Mutating a nanobody against an ArsR family regulator

The starting design was a 118-residue nanobody (VHH) directed at a DNA-binding transcriptional regulator of the ArsR family from Oceanotoga teriensis, possibly a single domain of that protein. All structures and binding effects described here came from computation, not measurement.

Target sequence: MLIINKNILKKLKAISHEERLNILKTLIKEPTCVCELNKNSNYSQPNLSKHLKILKDADIIDYKKEGNKVIYFIIDKKIIEVLKILSI

Starting nanobody: QVQLVESGGGLVRPGGSLRLSCAASGSDSVIYIMGWYRQAPGKQRELVARIKVTGSANYADSVKGRFTISRDNAKNAVYLQMNSLKPEDTAVYYCNARTAFGYRAGYWGQGTQVTVSS

Folding the sequences together gives this model.
Amino acid sequence: MLIINKNILKKLKAISHEERLNILKTLIKEPTCVCELNKNSNYSQPNLSKHLKILKDADIIDYKKEGNKVIYFIIDKKIIEVLKILSI
Amino acid sequence: QVQLVESGGGLVRPGGSLRLSCAASGSDSVIYIMGWYRQAPGKQRELVARIKVTGSANYADSVKGRFTISRDNAKNAVYLQMNSLKPEDTAVYYCNARTAFGYRAGYWGQGTQVTVSS
């Protein structure tokens, strides 16, 4: 009997969006504050918070507070390798 | 808590080669940058080479064309191939790793001595 890991399905769904892939493209380079994500994004401001929540709920990214800044970073090592394989 | 263990240092004649290795353990988070720094007696520690998790690498001008940095993300290991060694390359070489939690200070190894001498 084949059992699909529900966490993997959730992760695949989370990265299956152009704007979320653009966020991950930024975050794979370095931990990035939400202020910088807002400045350099092609996505709308209301949608940024939604996309970050989807990625966080899938355990792909996390954040920390550093002073007044909220800094996001990737926590899923396998997702990084997937992004590299897909040339993102 | 990230622990870094360097190996591969030693004594070599000018024009020779050495390969440094550094393995990281204890990291629950992504190691965004791994790199090599060196410090000669009486000098400040200086960057030699660094490599991002993406594979993008940067080198000090003094080692370009002679040194090659690489990393194995599955093993959390970084390597420095040092060719055409010169006496001015003599130093203690330190491995450094930066995670999101330690991005400013990073984590340091104990260092490995490289001596290039006739």

Residues are numbered sequentially along each chain, not by an antibody scheme. In the nanobody's CDR1, Y32 hydrogen-bonded to the backbone of target L27 and I74 and lay against I28, K29, E30, P31 and F73, while V30 rested on target I75 and I80. In CDR2, V53 touched target I80 and made a backbone hydrogen bond to K84, and T54 met target I28. Framework N73 hydrogen-bonded to target E81. In CDR3, A100 sat against target P31 and F73 with a backbone hydrogen bond to K64, and F101 also leaned on F73.

Step 1. The A100→P mutant looked like a step backward in predicted binding. Proline kept this CDR3 position's backbone hydrogen bond to target K64 and its contact with F73, but no longer reached P31. Its ring may have fitted the spot less well than alanine's small methyl group.

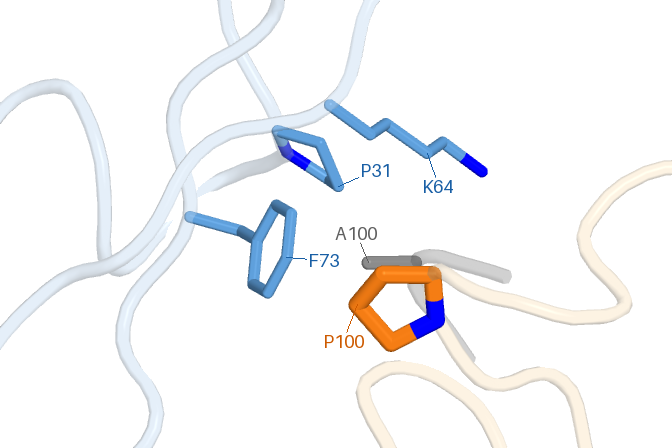
A100→P beside target P31, K64 and F73, with the old side chain gray, the new one orange and target residues blue. Each close-up shows one of several predicted models, with close polar atoms joined by dashes; the text counts only contacts that most of the models share.

Step 2. Carrying Y103→L in CDR3, the nanobody was predicted to be a weaker binder than the best design so far. Tyrosine had made no lasting contact, whereas leucine touched target P31. The contacts alone did not explain the decline.

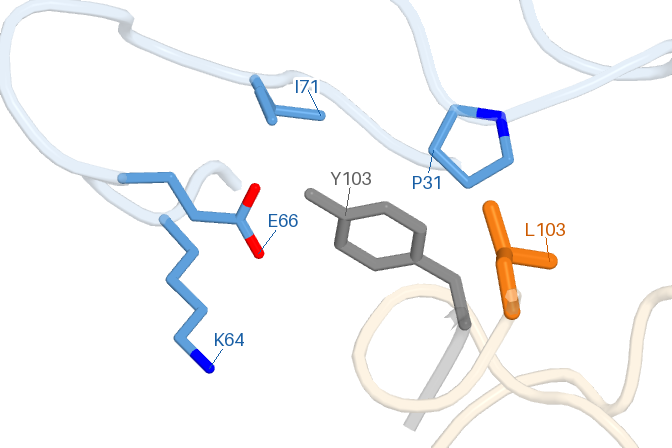
Y103→L with target P31, K64, E66 and I71.

Step 3. Y32→V left the modelled hold on the target far looser. No reliable binding pose emerged. A short, branched side chain could presumably neither cover the target surface around P31 and F73 nor replace tyrosine's hydrogen bonds to the backbone of L27 and I74.

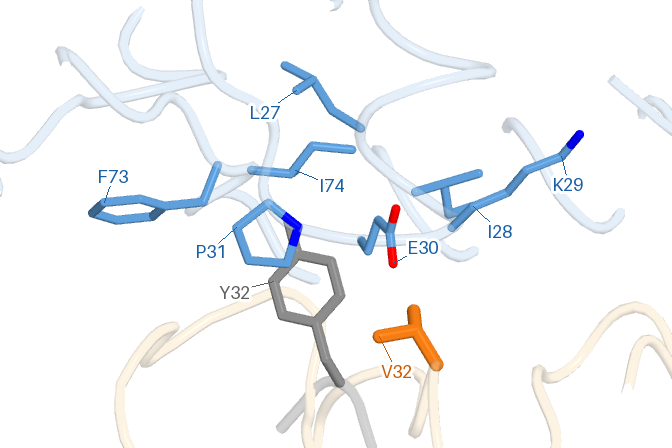
Y32→V with target L27 through P31, F73 and I74.

Step 4. With A100→I, the modelled complex seemed more loosely bound. Isoleucine kept alanine's contacts and added packing against target K64, but the nanobody's Y32 lost target I28 and its F101 lost target F73. The extra bulk probably displaced neighboring side chains.

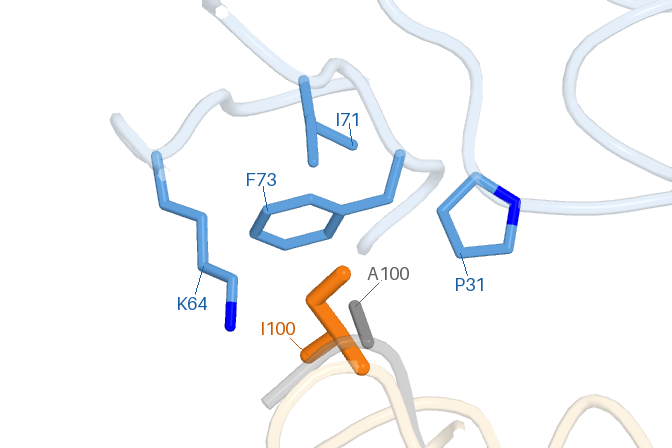
A100→I with target P31, K64, I71 and F73.

Step 5. Introducing Y32→K sharply lowered predicted binding. The nanobody could not be placed on the target with confidence. Lysine had length but no flat ring, and its charge was probably unwelcome against the largely nonpolar patch that tyrosine had covered.

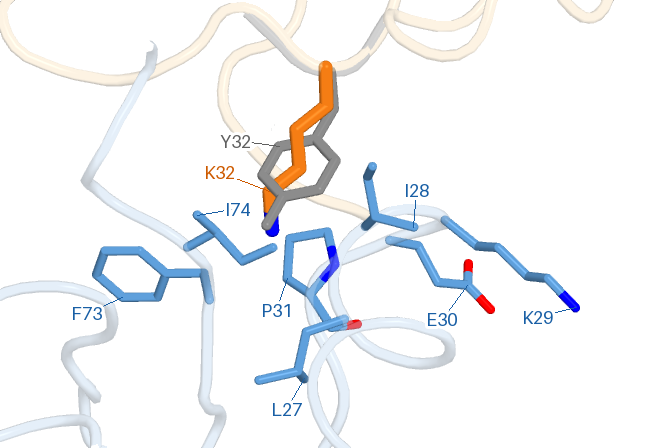
Y32→K, with the variant laid onto the earlier design's pose, beside target L27 through P31, F73 and I74.

Step 6. The Y103→W mutant looked like an improvement in predicted binding. Where tyrosine had found no steady partner, tryptophan lay against target E30 and P31. Its broad double ring probably covered this loop more fully than tyrosine or leucine could. The mutation was carried forward.

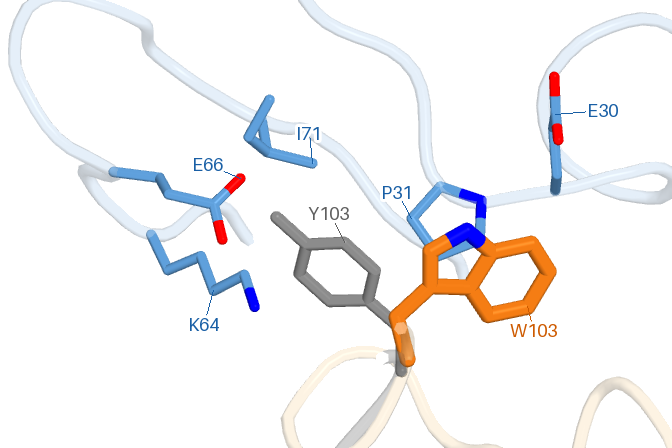
Y103→W with target E30, P31, K64, E66 and I71.

Step 7. Carrying Y32→W, the nanobody was expected to bind more weakly than the best design so far. Tryptophan packed against target I28, E30, P31, F73 and I74, and the nanobody's D28 gained a backbone hydrogen bond to target K77. However, the contact with target K29 and the hydrogen bonds to L27 and I74 disappeared. An aromatic ring apparently preserved the pose but could not stand in for tyrosine's hydroxyl.

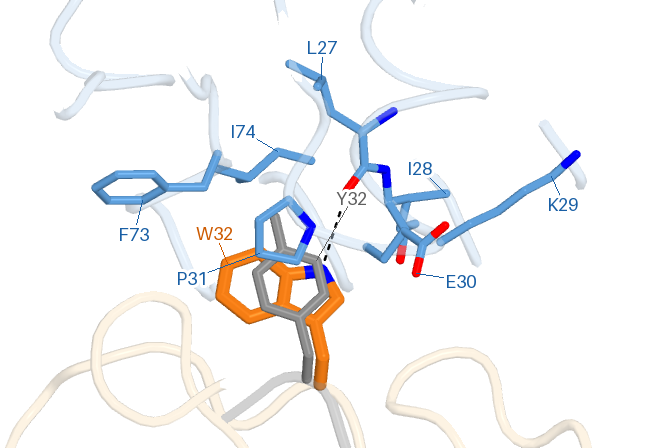
Y32→W with target L27 through P31, F73 and I74.

Step 8. Y32→L left the computed grip on the target much looser. As with valine, no dependable pose was found. Hydrophobic character alone seemed insufficient to replace tyrosine's flat packing surface and hydrogen bonding.

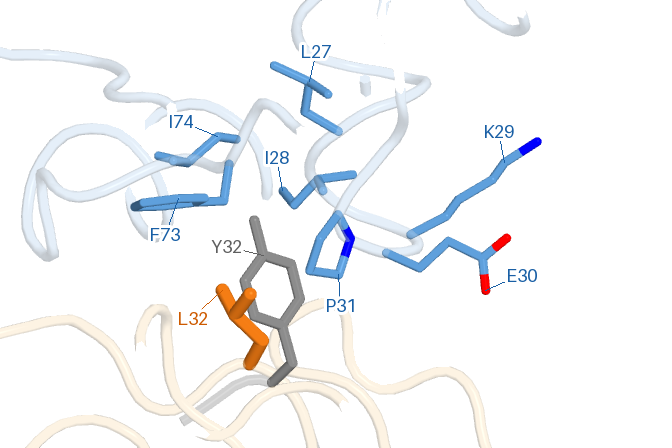
Y32→L with target L27 through P31, F73 and I74.

Step 9. With V53→P and T54→M together in CDR2, the modelled complex seemed far more loosely bound. Proline only grazed target I28, I80 and K84, and the backbone hydrogen bond to K84 was gone. Methionine kept threonine's contact with I28 and also reached K84. New packing of the nanobody's V30 on target I74 and K77, and of its N73 on E81, did not compensate. Proline may have distorted the loop, but neither mutation was tried alone.

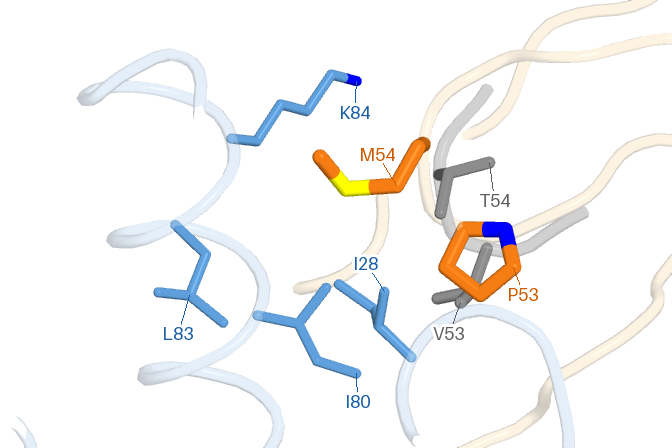
V53→P and T54→M with target I28, I80, L83 and K84.

Step 10. Introducing W103→P greatly lowered predicted binding. Tryptophan's packing against target E30 and P31 vanished, and proline formed no lasting contact in its place. Its small ring probably lacked the reach, and it may also have constrained CDR3.

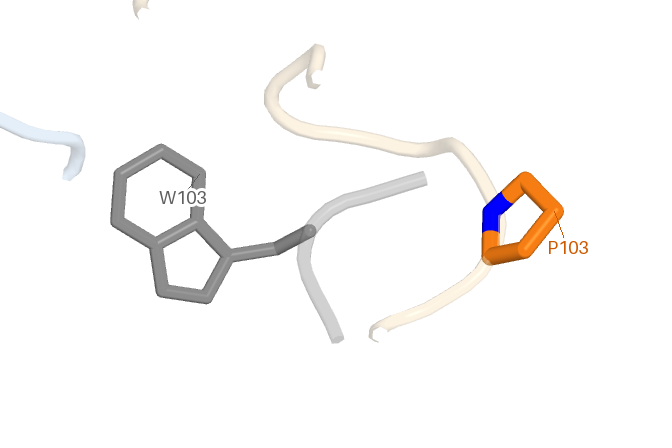
W103→P, with the old binder laid onto the new pose and no target residue close enough to be drawn.

Step 11. The double mutant V30→L and R104→I looked like a setback in predicted binding. In CDR1, leucine kept target I80 but traded I75 for I74. In CDR3, isoleucine gave up the salt bridge that R104 made with target E66 in the best design so far. The nanobody's V53 also lost its backbone hydrogen bond to target K84. The cost could not be assigned to either mutation.

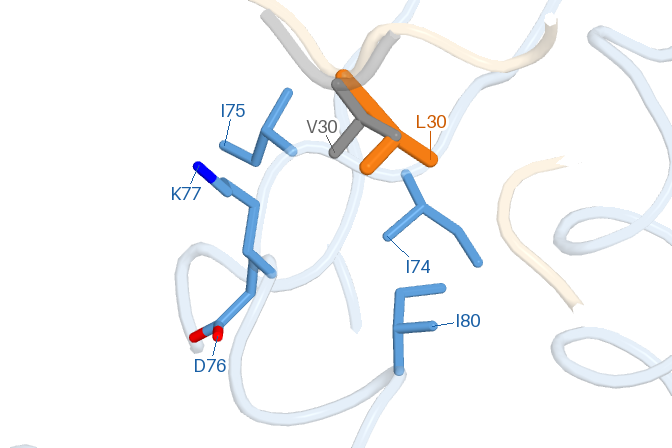
V30→L with target I74, I75, D76, K77 and I80.

Step 12. Carrying V30→I and F101→P, the nanobody was predicted to be a much weaker binder. V30 had rested on target I75 and I80, and F101 by then touched both K64 and F73, but the double mutant had no trustworthy pose. Added bulk in CDR1, a stiffened CDR3, or both could have been responsible.

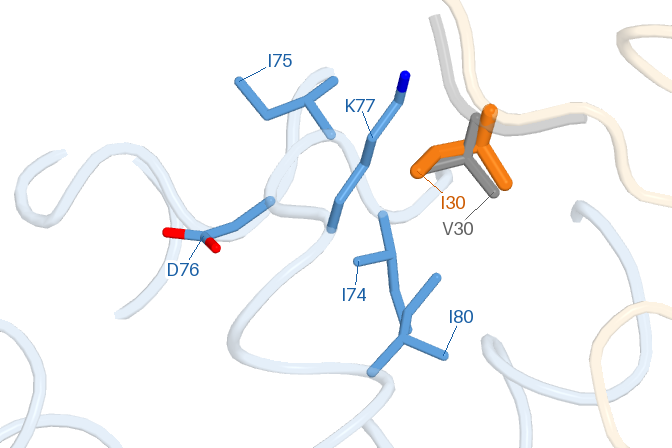
V30→I with target I74, I75, D76, K77 and I80.

Step 13. Y32→R left the predicted hold on the target far looser. Once again no convincing pose formed. Although arginine could donate hydrogen bonds, its flexible, charged side chain seemed as ill-suited as lysine to the site that tyrosine filled.

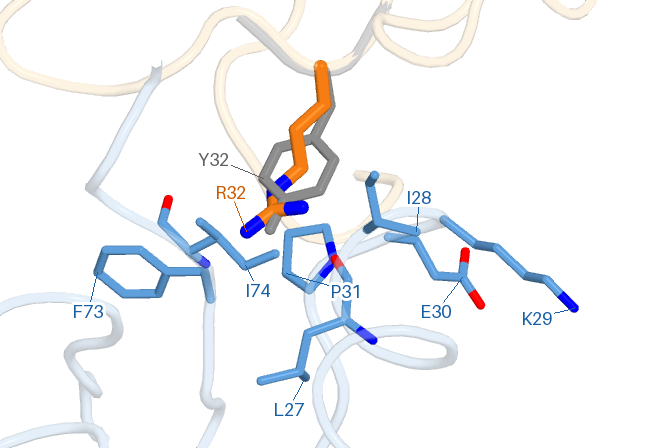
Y32→R, with the variant laid onto the earlier design's pose, beside target L27 through P31, F73 and I74.

Step 14. With T54→D, the modelled complex seemed more loosely bound. Aspartate still touched target I28, but the nanobody's neighboring V53 lost its backbone hydrogen bond to target K84. No salt bridge formed with that lysine, so the new charge may have sat uncompensated beside a hydrophobic side chain.

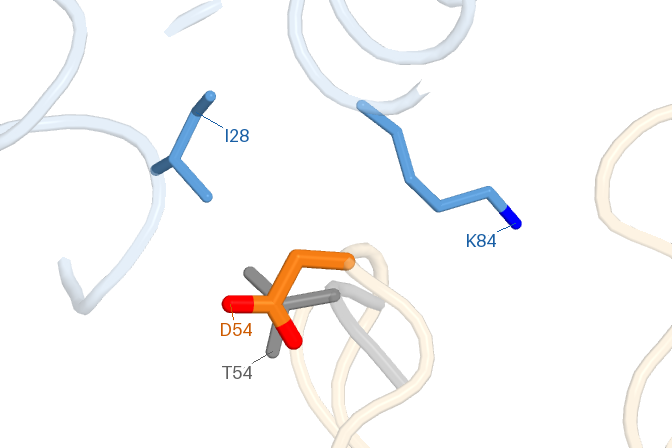
T54→D with target I28 and K84.

Step 15. Introducing F101→P and W103→P together steeply lowered predicted binding. Proline at 101 kept target F73 but lost K64, proline at 103 lost E30 and P31, and the nanobody's A100 no longer hydrogen-bonded to target K64. Because W103→P had been very costly alone, this step said little about position 101.

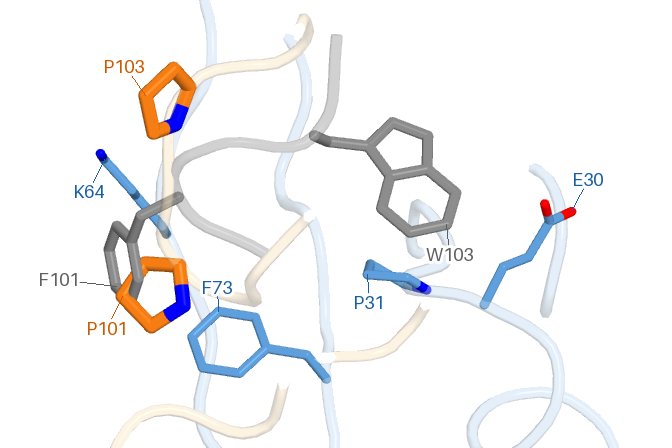
F101→P and W103→P with target E30, P31, K64 and F73.

Step 16. The R104→K mutant looked like a wash in predicted binding. Lysine kept the positive charge but did not maintain arginine's salt bridge to target E66, which suggested that the bridge contributed little. The nanobody retained R104.

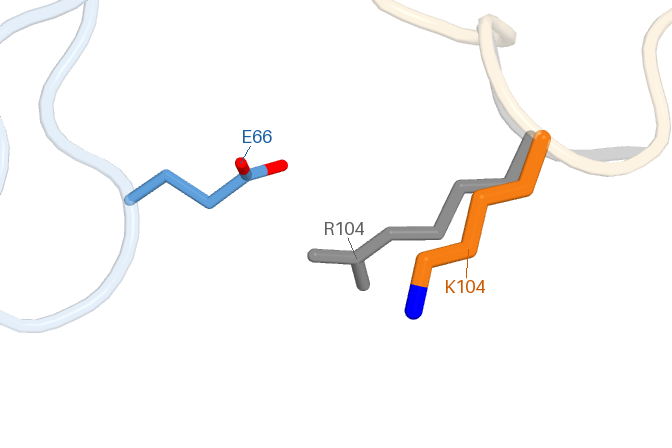
R104→K with target E66.

Step 17. Carrying F101→M, the nanobody was predicted to be a stronger binder than the best design so far. Methionine kept the packing against target K64 but let go of F73, and the nanobody's D28 gained a backbone hydrogen bond to target K77. The flexible side chain may have let the nanobody settle more comfortably, though that same bond had not rescued Y32→W. The mutation was carried forward.

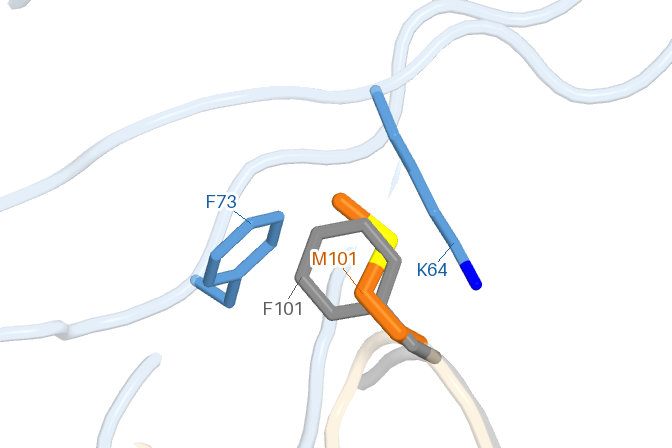
F101→M with target K64 and F73.

Step 18. W103→R left the modelled hold on the target much looser. Arginine lost the packing against target E30 and P31 and found no steady partner, despite the negative charge on E30. The bond between the nanobody's D28 and target K77 also disappeared. This loop apparently favored a broad ring over an opposite charge.

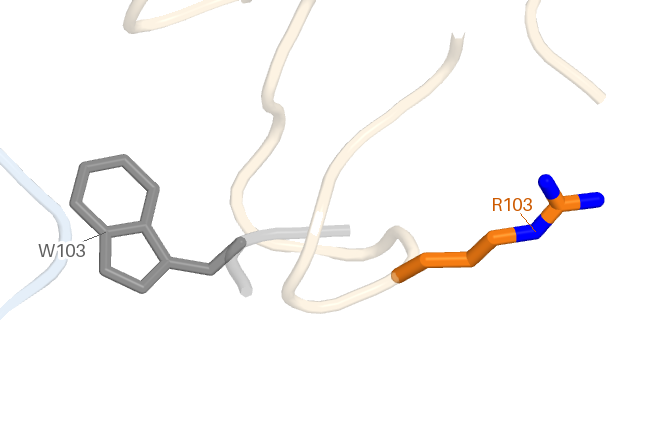
W103→R, with the old binder laid onto the new pose and no target residue close enough to be drawn.

Step 19. With S29→A in CDR1 and G55→D in CDR2, the modelled complex seemed more tightly bound. Alanine, like serine, only brushed target K77. Aspartate formed a salt bridge with target K84, where glycine had made no lasting contact. That charge pairing was a plausible source of the gain, but the mutations were not tested separately. Both were kept.

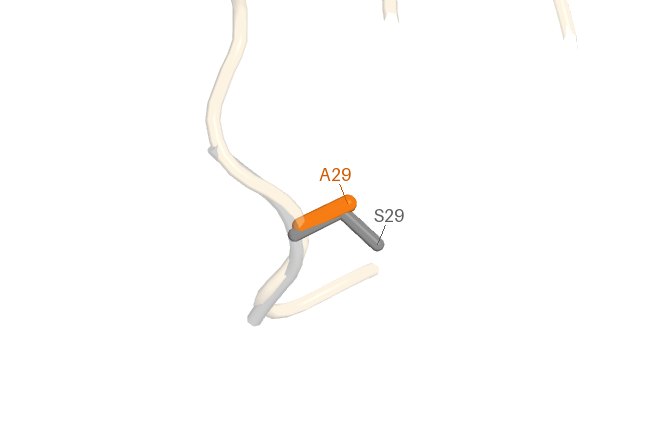
S29→A, with no target residue close enough to be drawn.

The best design overall combined S29→A, G55→D, F101→M and Y103→W. It was predicted to bind far better than the starting nanobody, and its interface was modelled with confidence.

Final nanobody: QVQLVESGGGLVRPGGSLRLSCAASGSDAVIYIMGWYRQAPGKQRELVARIKVTDSANYADSVKGRFTISRDNAKNAVYLQMNSLKPEDTAVYYCNARTAMGWRAGYWGQGTQVTVSS

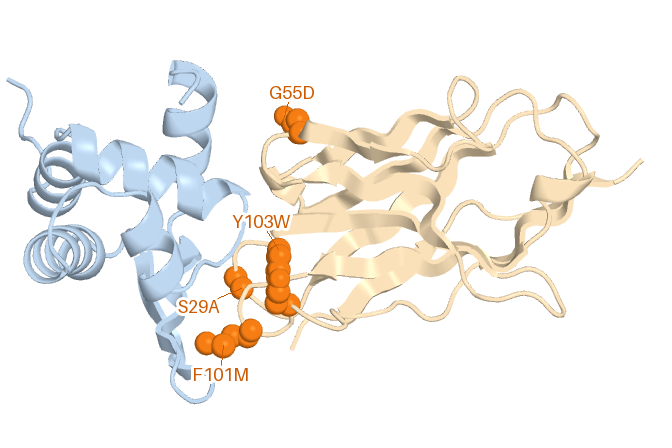
The whole final complex, with the target pale blue, the nanobody pale orange and side chains that differ from the start shown as orange spheres.

Against this target, the predictions favored above all a tyrosine at nanobody position 32, its ring covering the patch around target I28, P31 and F73 and its hydroxyl placed to bond with the backbone of L27 and I74. In CDR3 they favored a broad tryptophan at 103 against target E30 and P31, a small alanine at 100, and a flexible methionine at 101 beside target K64. Nanobody position 104 accepted either arginine or lysine.

Around the target helix bearing I80 and K84, the favored design kept compact valines at nanobody positions 30 and 53 and threonine at 54. It retained the hydrogen bond from framework N73 to target E81 and placed aspartate at 55, introduced alongside alanine at 29, to pair with target K84. The predictions argued against every replacement tried for the nanobody's Y32, added bulk at 100, aspartate at 54, and leucine, proline or arginine at 103. Every variant that put a proline into CDR2 or CDR3 also fared worse in predicted binding, although several carried a second mutation.